# Supplementary Note: A Nanobody Interface on an SMI1/KNR4 Family Protein

## Sequences and site

Target, an SMI1/KNR4 family protein from Eubacteriales: MKSIEWKRPDKPINREDIAKVEQIFGASFPEDYVNCIQLYHGGKAKPNGVDLNGNVRVFAKLLSFLDDSFYNIVNTYINNKDRFMDGIYPFAIDPGGNYFCFDFRKDKNNPTIVFWNHEIAVNASDYDPEDLKRFSLEEAQERAMEKVCNSFSELLGMLHD

Starting nanobody: QVQLVESGGGLVQAGDSLRVSCAGSGFPFDAHLFGWFRQAPGKEREFVASIDNNDFELYADSVRGRFTISRDNAESMMYLQMNSLKPEDTAVYYCAARKVGVNFKMAPKDYDYWGQGTQVTVSS

Predicted starting complex, target first:
Amino acid sequence: MKSIEWKRPDKPINREDIAKVEQIFGASFPEDYVNCIQLYHGGKAKPNGVDLNGNVRVFAKLLSFLDDSFYNIVNTYINNKDRFMDGIYPFAIDPGGNYFCFDFRKDKNNPTIVFWNHEIAVNASDYDPEDLKRFSLEEAQERAMEKVCNSFSELLGMLHD
Amino acid sequence: QVQLVESGGGLVQAGDSLRVSCAGSGFPFDAHLFGWFRQAPGKEREFVASIDNNDFELYADSVRGRFTISRDNAESMMYLQMNSLKPEDTAVYYCAARKVGVNFKMAPKDYDYWGQGTQVTVSS
């Protein structure tokens, strides 16, 4: 199993820091993610390639729990929340401004991982049913996401050069 | 006084490379996030690339793989290396800077300071 190097992580955080974000989201993060981010939040992954539906996506950087980070996890969610479906929370970013997200919609204890494409994502003011032809807003928002895998640990096991 | 000054624009052929530069002064350069935007005639100003104070790079899809943003904090310079240029890359290129904050890095409204722009023209 390949080891992941986390380049330039932010200063370590504790479980109390993480619990504040969980309270804001109304979700409990999986333990494997919590164990990783205590040391490595804000870190850039190496290797970082992810095969997804015939493309290579880049798992570039964990979002940061620091309030003053340019890539703070809470602010990332707040700035995009009207384009996310309920139960979808970002935790990492790619080089194009897309997100890897936890998907809690089917299991609040065992979220899956989805890739969220910011160029496809829509909110209510952007939505035009004529252009999308027979898509509801929820269906249009679903189209912005691709399932990656079933856990954070599985995602890390997929990373390659 | 805060200043951002672009340079290095010009006329090139499709397939050529060009490097544009942005010199910053009057603010703590090493604490800022920098971006490049571009505006073609008749179009809105659009995001090209950004680099934060920890060297994390973002790119618009249209330039990813061809353009590279970089910064030199010691010289207070930011750069955009543009390879494999296409006629569609023709635009005025603007550098921009923002303080640490909580917003998107891909919209013009997210940036506090702007340069005057430098023209890049790519002929077929």

Nothing here has been tested at the bench: the structures and the effects of every swap are computed, not measured. Residues are numbered sequentially along each chain.

The nanobody meets a mixed surface. Target loops supply Arg8, the Asp67–Tyr71 stretch, Pro95 and His118; a helix presents Asn75, Ile78 and Asn79; strands add Lys44, Ala60, Lys61 and Ile93. In the starting model, CDR2 does much of the work. Its Asp55 forms a salt bridge with target Arg8, its Phe56 lies across Lys44, Ala60, Lys61, Tyr71 and Ile93, and its Leu58 rests on Tyr71 and Pro95. CDR1 reaches target Phe70, and CDR3 runs from Phe70 to the helix and His118.

Each mutant is built on the incumbent, the best design so far, and compared with it.

## CDR1 at Phe70, CDR3 at the helix

The first mutant carries p.Leu33Phe in CDR1. In the starting design, which is the first incumbent, Leu33 packs against target Phe70. The mutant scores far below the incumbent, which stays. The model no longer settles on a reliable interface, so Phe33 has no contacts to read; the larger ring may simply be too big for this spot.

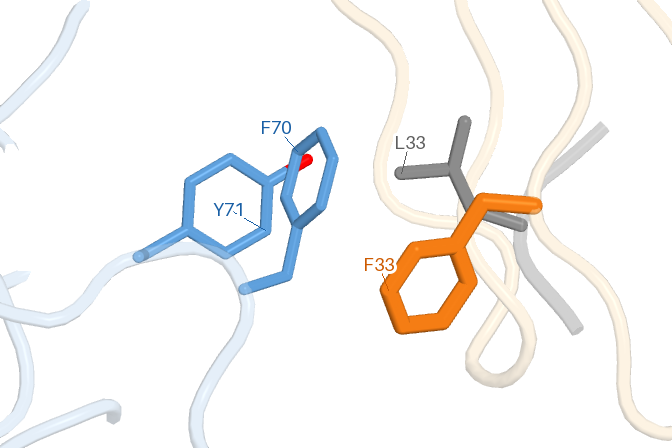
The p.Leu33Phe swap near target Phe70 and Tyr71, with the old side chain gray, the new one orange and the target blue. Only one of the repeated predictions is pictured each time, with dashes for its possible hydrogen bonds; the text follows the consensus of the predictions, so the two can differ.

Next comes p.Phe104Asn in CDR3, where Phe104 sits against target Asn79 and Asn80. This mutant is strongly favored by the calculation and becomes the incumbent. Asn104 itself only grazes Asn79, while neighboring Asn103 gains a backbone hydrogen bond to Asn79 and Val100 reaches Ser69; Arg98 lets go of Phe70. A likely reason is that a greasy ring gains little from two polar asparagines.

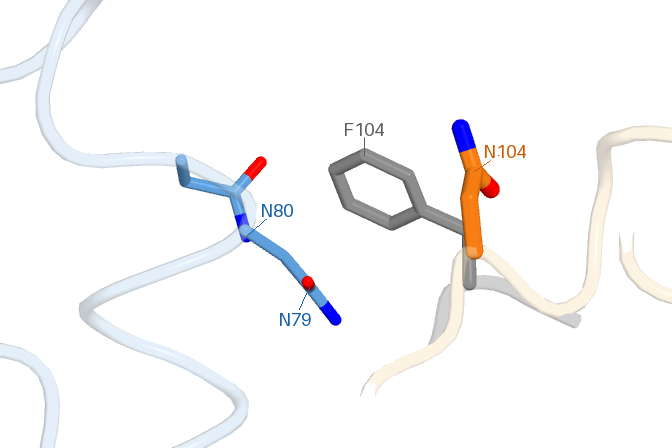
The p.Phe104Asn swap beside target Asn79 and Asn80.

## The Arg8, Phe70 and His118 contacts

Two swaps come together here: p.Asn54Arg in CDR2 and p.Met106Leu in CDR3. Asn54 uses its side chain to hydrogen-bond the backbone of target Arg8, and Met106 packs on His118. The double mutant scores far below the incumbent, which is kept, and no dependable interface is predicted. Placing an arginine near Arg8 could cause charge repulsion, but the pair does not show which swap does the harm.

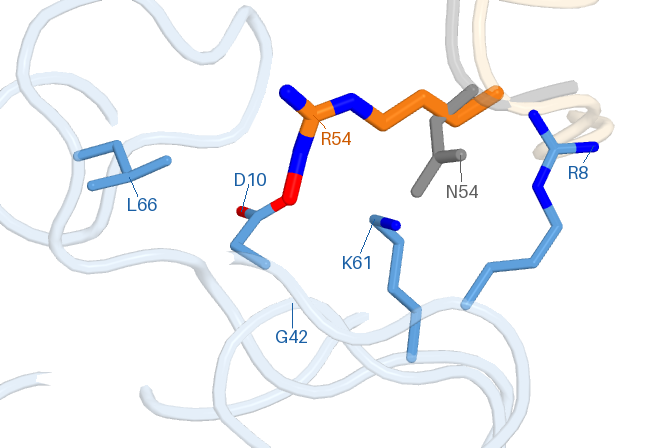
The p.Asn54Arg swap near target Arg8 and Lys61.

The next mutant returns to CDR1 with p.Leu33Met, again at the residue resting on target Phe70. It, too, is heavily disfavored, and the incumbent holds. Yet Met33 still packs on Phe70, and Val102 even gains a backbone hydrogen bond to Asn79. The contacts do not explain the drop.

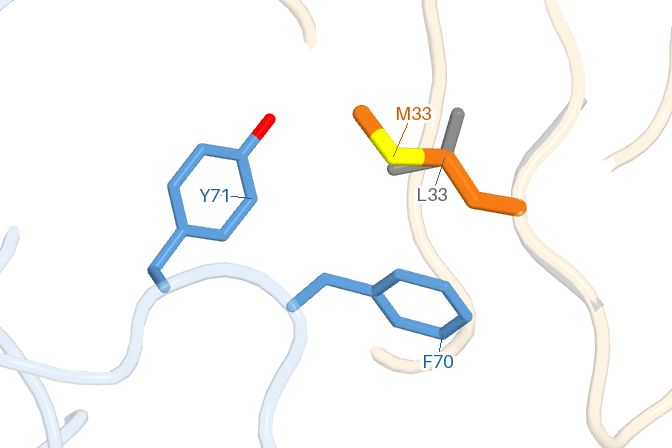
The p.Leu33Met swap near target Phe70 and Tyr71.

The same p.Leu33Met is then paired with p.Met106Leu, touching the Phe70 and His118 contacts at once. Predicted affinity falls far below that of the incumbent, which remains in place, and the interface is again unreliable. Since Met33 alone already fares this badly, the result says little about Leu106.

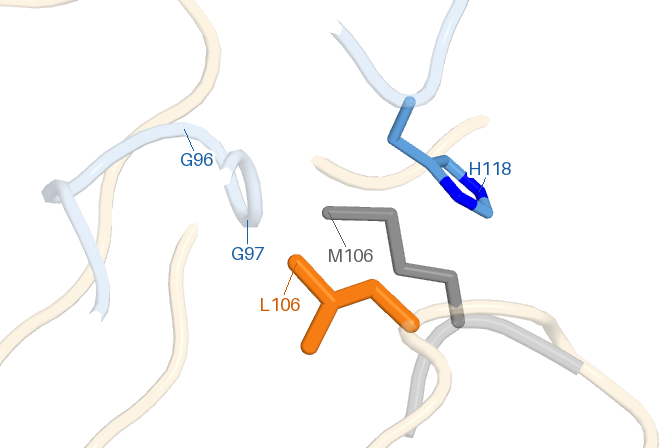
The p.Met106Leu swap near target Gly96, Gly97 and His118.

## Pro95, the Asn75–Asn79 helix and Phe70

At the end of CDR2, p.Tyr59Ser replaces a residue whose listed contact is a backbone-to-backbone hydrogen bond with target Pro95. The mutant scores clearly above the incumbent and takes its place. Ser59 keeps that bond, and neighboring Leu58 now also packs on Ile93. Because the backbone makes the contact, the large tyrosine side chain is probably dispensable.

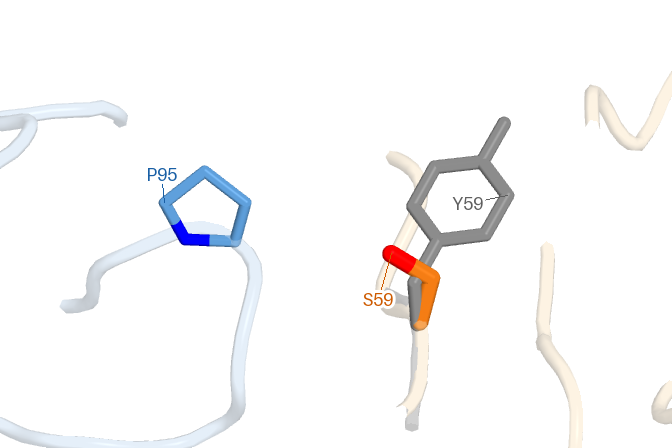
The p.Tyr59Ser swap beside target Pro95.

In CDR3, p.Val102Ile changes a residue that packs on Asn75, Ile78 and Asn79 of the target helix. The calculation sees no real difference, so the incumbent stays. Ile102 touches the same three residues, as might be expected of two similar hydrophobic side chains.

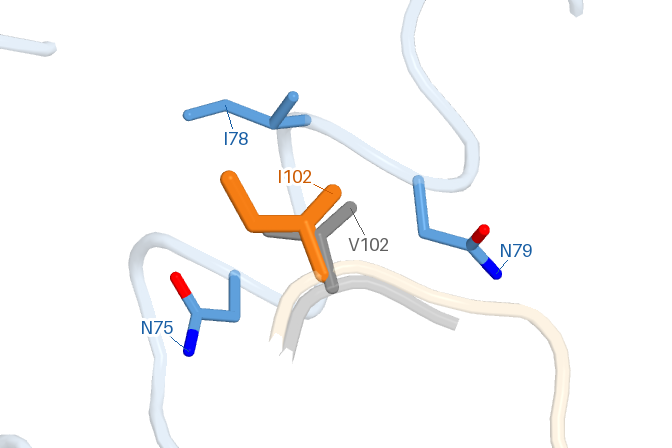
The p.Val102Ile swap against target Asn75, Ile78 and Asn79.

The p.Lys99Tyr mutant alters a CDR3 lysine that only brushes target Phe70. It is expected to reduce affinity severely, and the incumbent is retained. No trustworthy pose emerges; a bulky aromatic ring may be hard to fit where the lysine made so little contact.

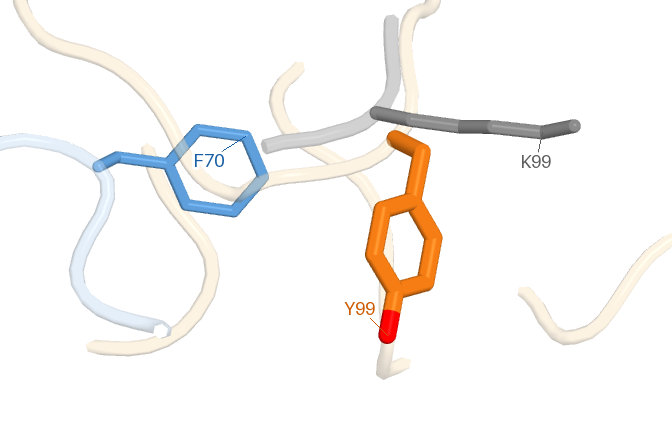
The p.Lys99Tyr swap near target Phe70, with the mutant laid onto the earlier design's pose.

Now p.Val102Ile returns alongside p.Asn103Gly. Val102 packs on the helix as before, and Asn103 gives a backbone hydrogen bond to target Asn79. The double mutant is favored by a clear margin and becomes the incumbent. Ile102 keeps Asn75 and Ile78 but not Asn79, while Gly103 preserves the backbone bond. That bond needs no side chain, which may be why glycine is accepted. Ile102 alone brought no gain, so the benefit depends on glycine being present, perhaps only in this pairing.

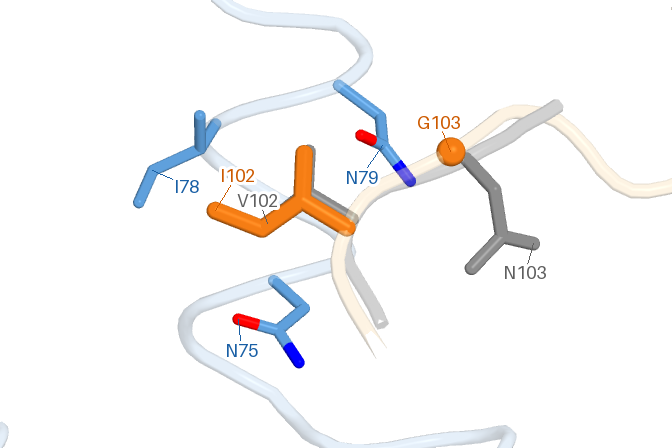
The p.Val102Ile and p.Asn103Gly swaps near target Asn75, Ile78 and Asn79.

## The Tyr71, Ile93 and Pro95 surface, and the helix again

Leu58 in CDR2 packs on target Tyr71, Ile93 and Pro95, and p.Leu58Thr replaces it. The mutant scores far below the incumbent, which stands. With no confident interface there are no new contacts to weigh, but the smaller side chain probably covers less of this hydrophobic surface.

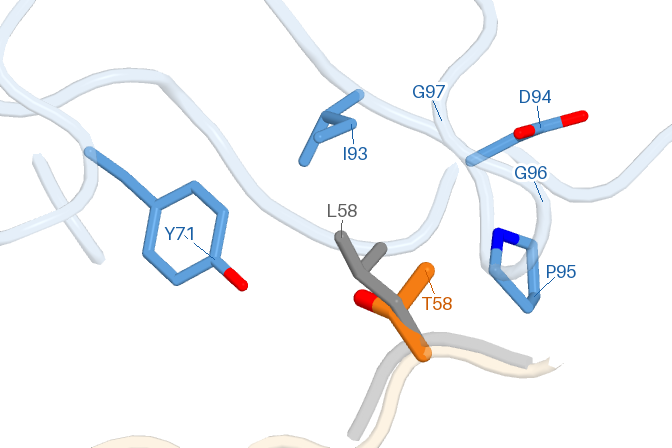
The p.Leu58Thr swap near target Tyr71, Ile93 and Pro95, with the mutant laid onto the earlier design's pose.

At the same position, p.Leu58Val keeps the side chain hydrophobic but shortens it. This mutant is also disfavored by a wide margin, leaving the incumbent unchanged, and its interface is equally uncertain. Greasiness alone does not seem to be enough; leucine's extra reach probably matters.

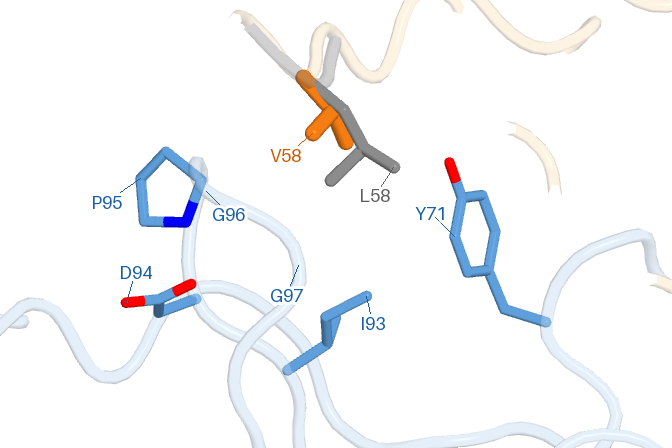
The p.Leu58Val swap near target Tyr71, Ile93 and Pro95, with the mutant laid onto the earlier design's pose.

The p.Ile102Val mutant restores valine against target Asn75 and Ile78 while Gly103 stays. Its predicted affinity is far lower, and the incumbent is kept. The model gives no firm pose. Valine and isoleucine were interchangeable beside Asn103 but are not beside Gly103, so the two positions appear to be coupled: glycine pays off only with isoleucine next to it. Isoleucine's added bulk may compensate for the lost side chain.

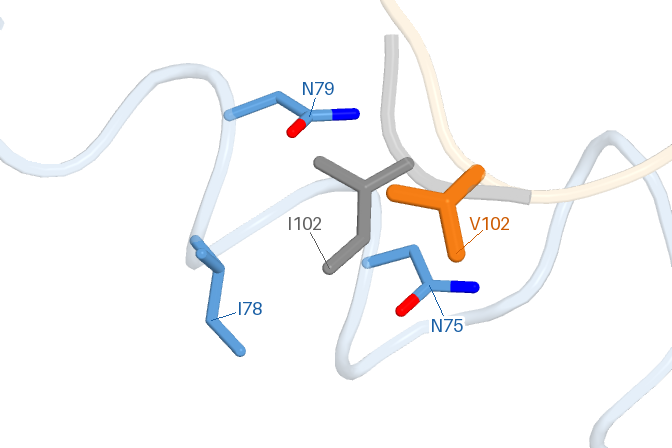
The p.Ile102Val swap against target Asn75, Ile78 and Asn79.

Another double mutant joins p.Leu58Phe to p.Lys105Ser. Leu58 covers Tyr71, Ile93 and Pro95; Lys105, in CDR3, packs on target Phe70 and Tyr71 and hydrogen-bonds the Phe70 backbone through its side chain. The pair scores far below the incumbent, which remains, without a reliable interface. Serine is too short to replace lysine's reach, and phenylalanine is bulkier than leucine, but the two effects cannot be separated.

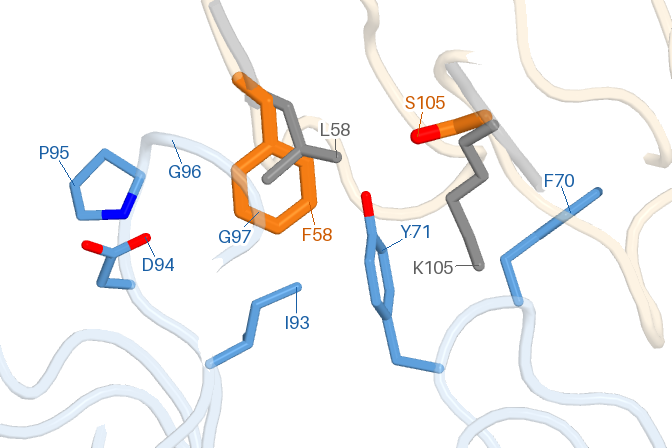
The p.Leu58Phe and p.Lys105Ser swaps near target Phe70, Tyr71, Ile93 and Pro95, with the mutant laid onto the earlier design's pose.

## His118, Tyr71 and the Phe70 loop

With p.Met106Asn, the CDR3 residue packing on target His118 is changed by itself. The mutant is disfavored, plainly though not drastically, and the incumbent stays. Asn106 finds no lasting contact, and Val100 loses Asp68, Ser69 and Phe70. Leu58 gains Gly97, Ile102 regains Asn79, and Gly103 forms a backbone-to-backbone bond with Phe70, but these do not make up the difference. Asparagine is shorter and more polar than methionine, so it probably packs less well here.

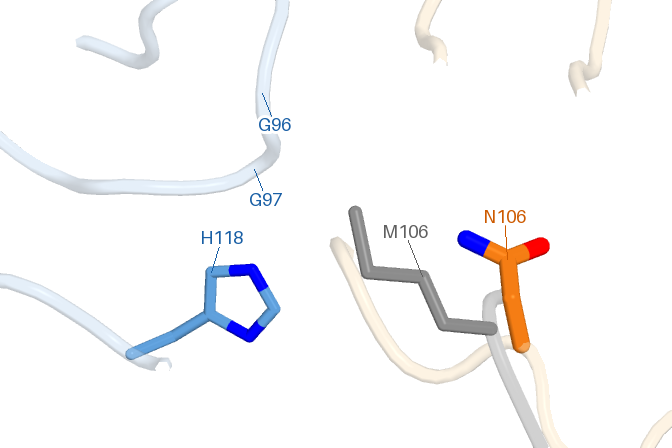
The p.Met106Asn swap near target Gly96, Gly97 and His118.

The p.Ser50Phe mutant changes a small CDR2 residue that just grazes target Tyr71. It falls far below the incumbent, which is retained, and the predicted interface loses its reliability. A large ring in place of a small side chain may crowd the contact.

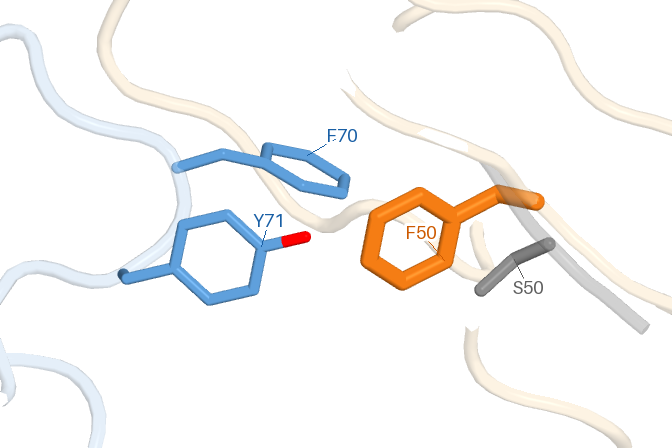
The p.Ser50Phe swap near target Phe70 and Tyr71.

CDR2 also holds Phe56, which spreads over target Lys44, Ala60, Lys61, Tyr71 and Ile93; the swap is p.Phe56Asp. The calculation disfavors it heavily, and the incumbent holds. The nanobody adopts a different pose, in which Asp56 only skims Phe70 and Asn75. A small charged side chain cannot replace the broad packing of an aromatic ring, even with two lysines nearby.

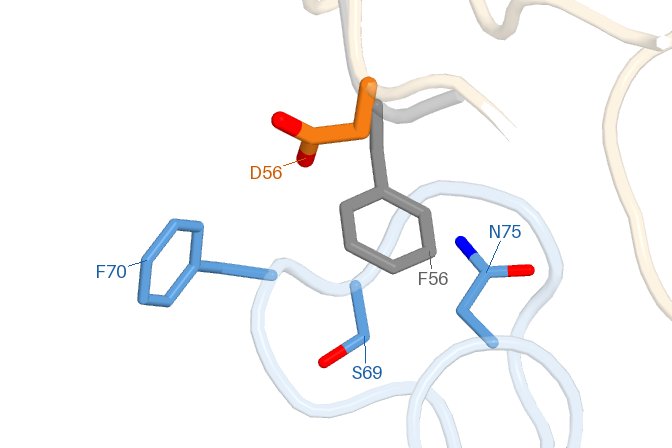
The p.Phe56Asp swap near target Ser69, Phe70 and Asn75, with the old binder laid onto the new pose.

Finally, p.His32Tyr in CDR1 is combined with p.Lys99Gly in CDR3; both original residues merely brush target Phe70. The double mutant scores level with the incumbent, which is therefore not replaced. Tyr32 and Gly99 still only brush Phe70, while Met106 shifts from His118 to Gly96 and Val100 loses Ser69. Side chains with so little contact probably contribute little.

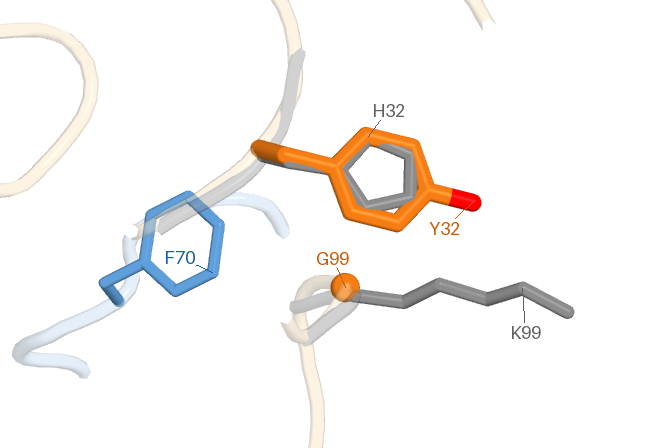
The p.His32Tyr and p.Lys99Gly swaps near target Phe70.

## The best design

The last incumbent is the best design overall. It combines p.Phe104Asn, p.Tyr59Ser, p.Val102Ile and p.Asn103Gly, scores far above the starting nanobody, and has a confidently predicted interface.

Best design: QVQLVESGGGLVQAGDSLRVSCAGSGFPFDAHLFGWFRQAPGKEREFVASIDNNDFELSADSVRGRFTISRDNAESMMYLQMNSLKPEDTAVYYCAARKVGIGNKMAPKDYDYWGQGTQVTVSS

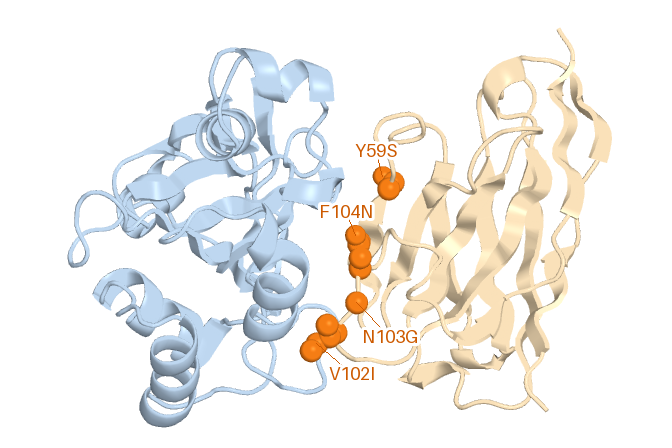
The complete complex, with the target pale blue, the nanobody pale orange and the side chains that differ from the start shown as orange spheres.

## What this target wants from a binder

The predictions favor a hydrophobic core in CDR2: a broad aromatic at position 56 across target Lys44, Ala60, Lys61, Tyr71 and Ile93, and leucine at 58 against Tyr71, Ile93 and Pro95. Shorter side chains at 58 are strongly disfavored; phenylalanine was tried only alongside another swap. Nearby, Asp55 offers a charge partner for Arg8, though it was never varied, and arginine at 54 is suspect but not isolated.

Position 33 favors leucine over both phenylalanine and methionine. Position 59 does well with a small residue, because its contact runs through the backbone. Large aromatics at 50 and 99 are best avoided, whereas glycine at 99 is tolerated alongside Tyr32.

In CDR3, the helix favors isoleucine at 102 together with glycine at 103, a pair best changed as a unit, followed by polar asparagine rather than phenylalanine at 104. Lysine at 105 looks useful for reaching Phe70, but its replacement was never tested alone. Methionine at 106 suits His118 better than asparagine does; leucine there remains unresolved.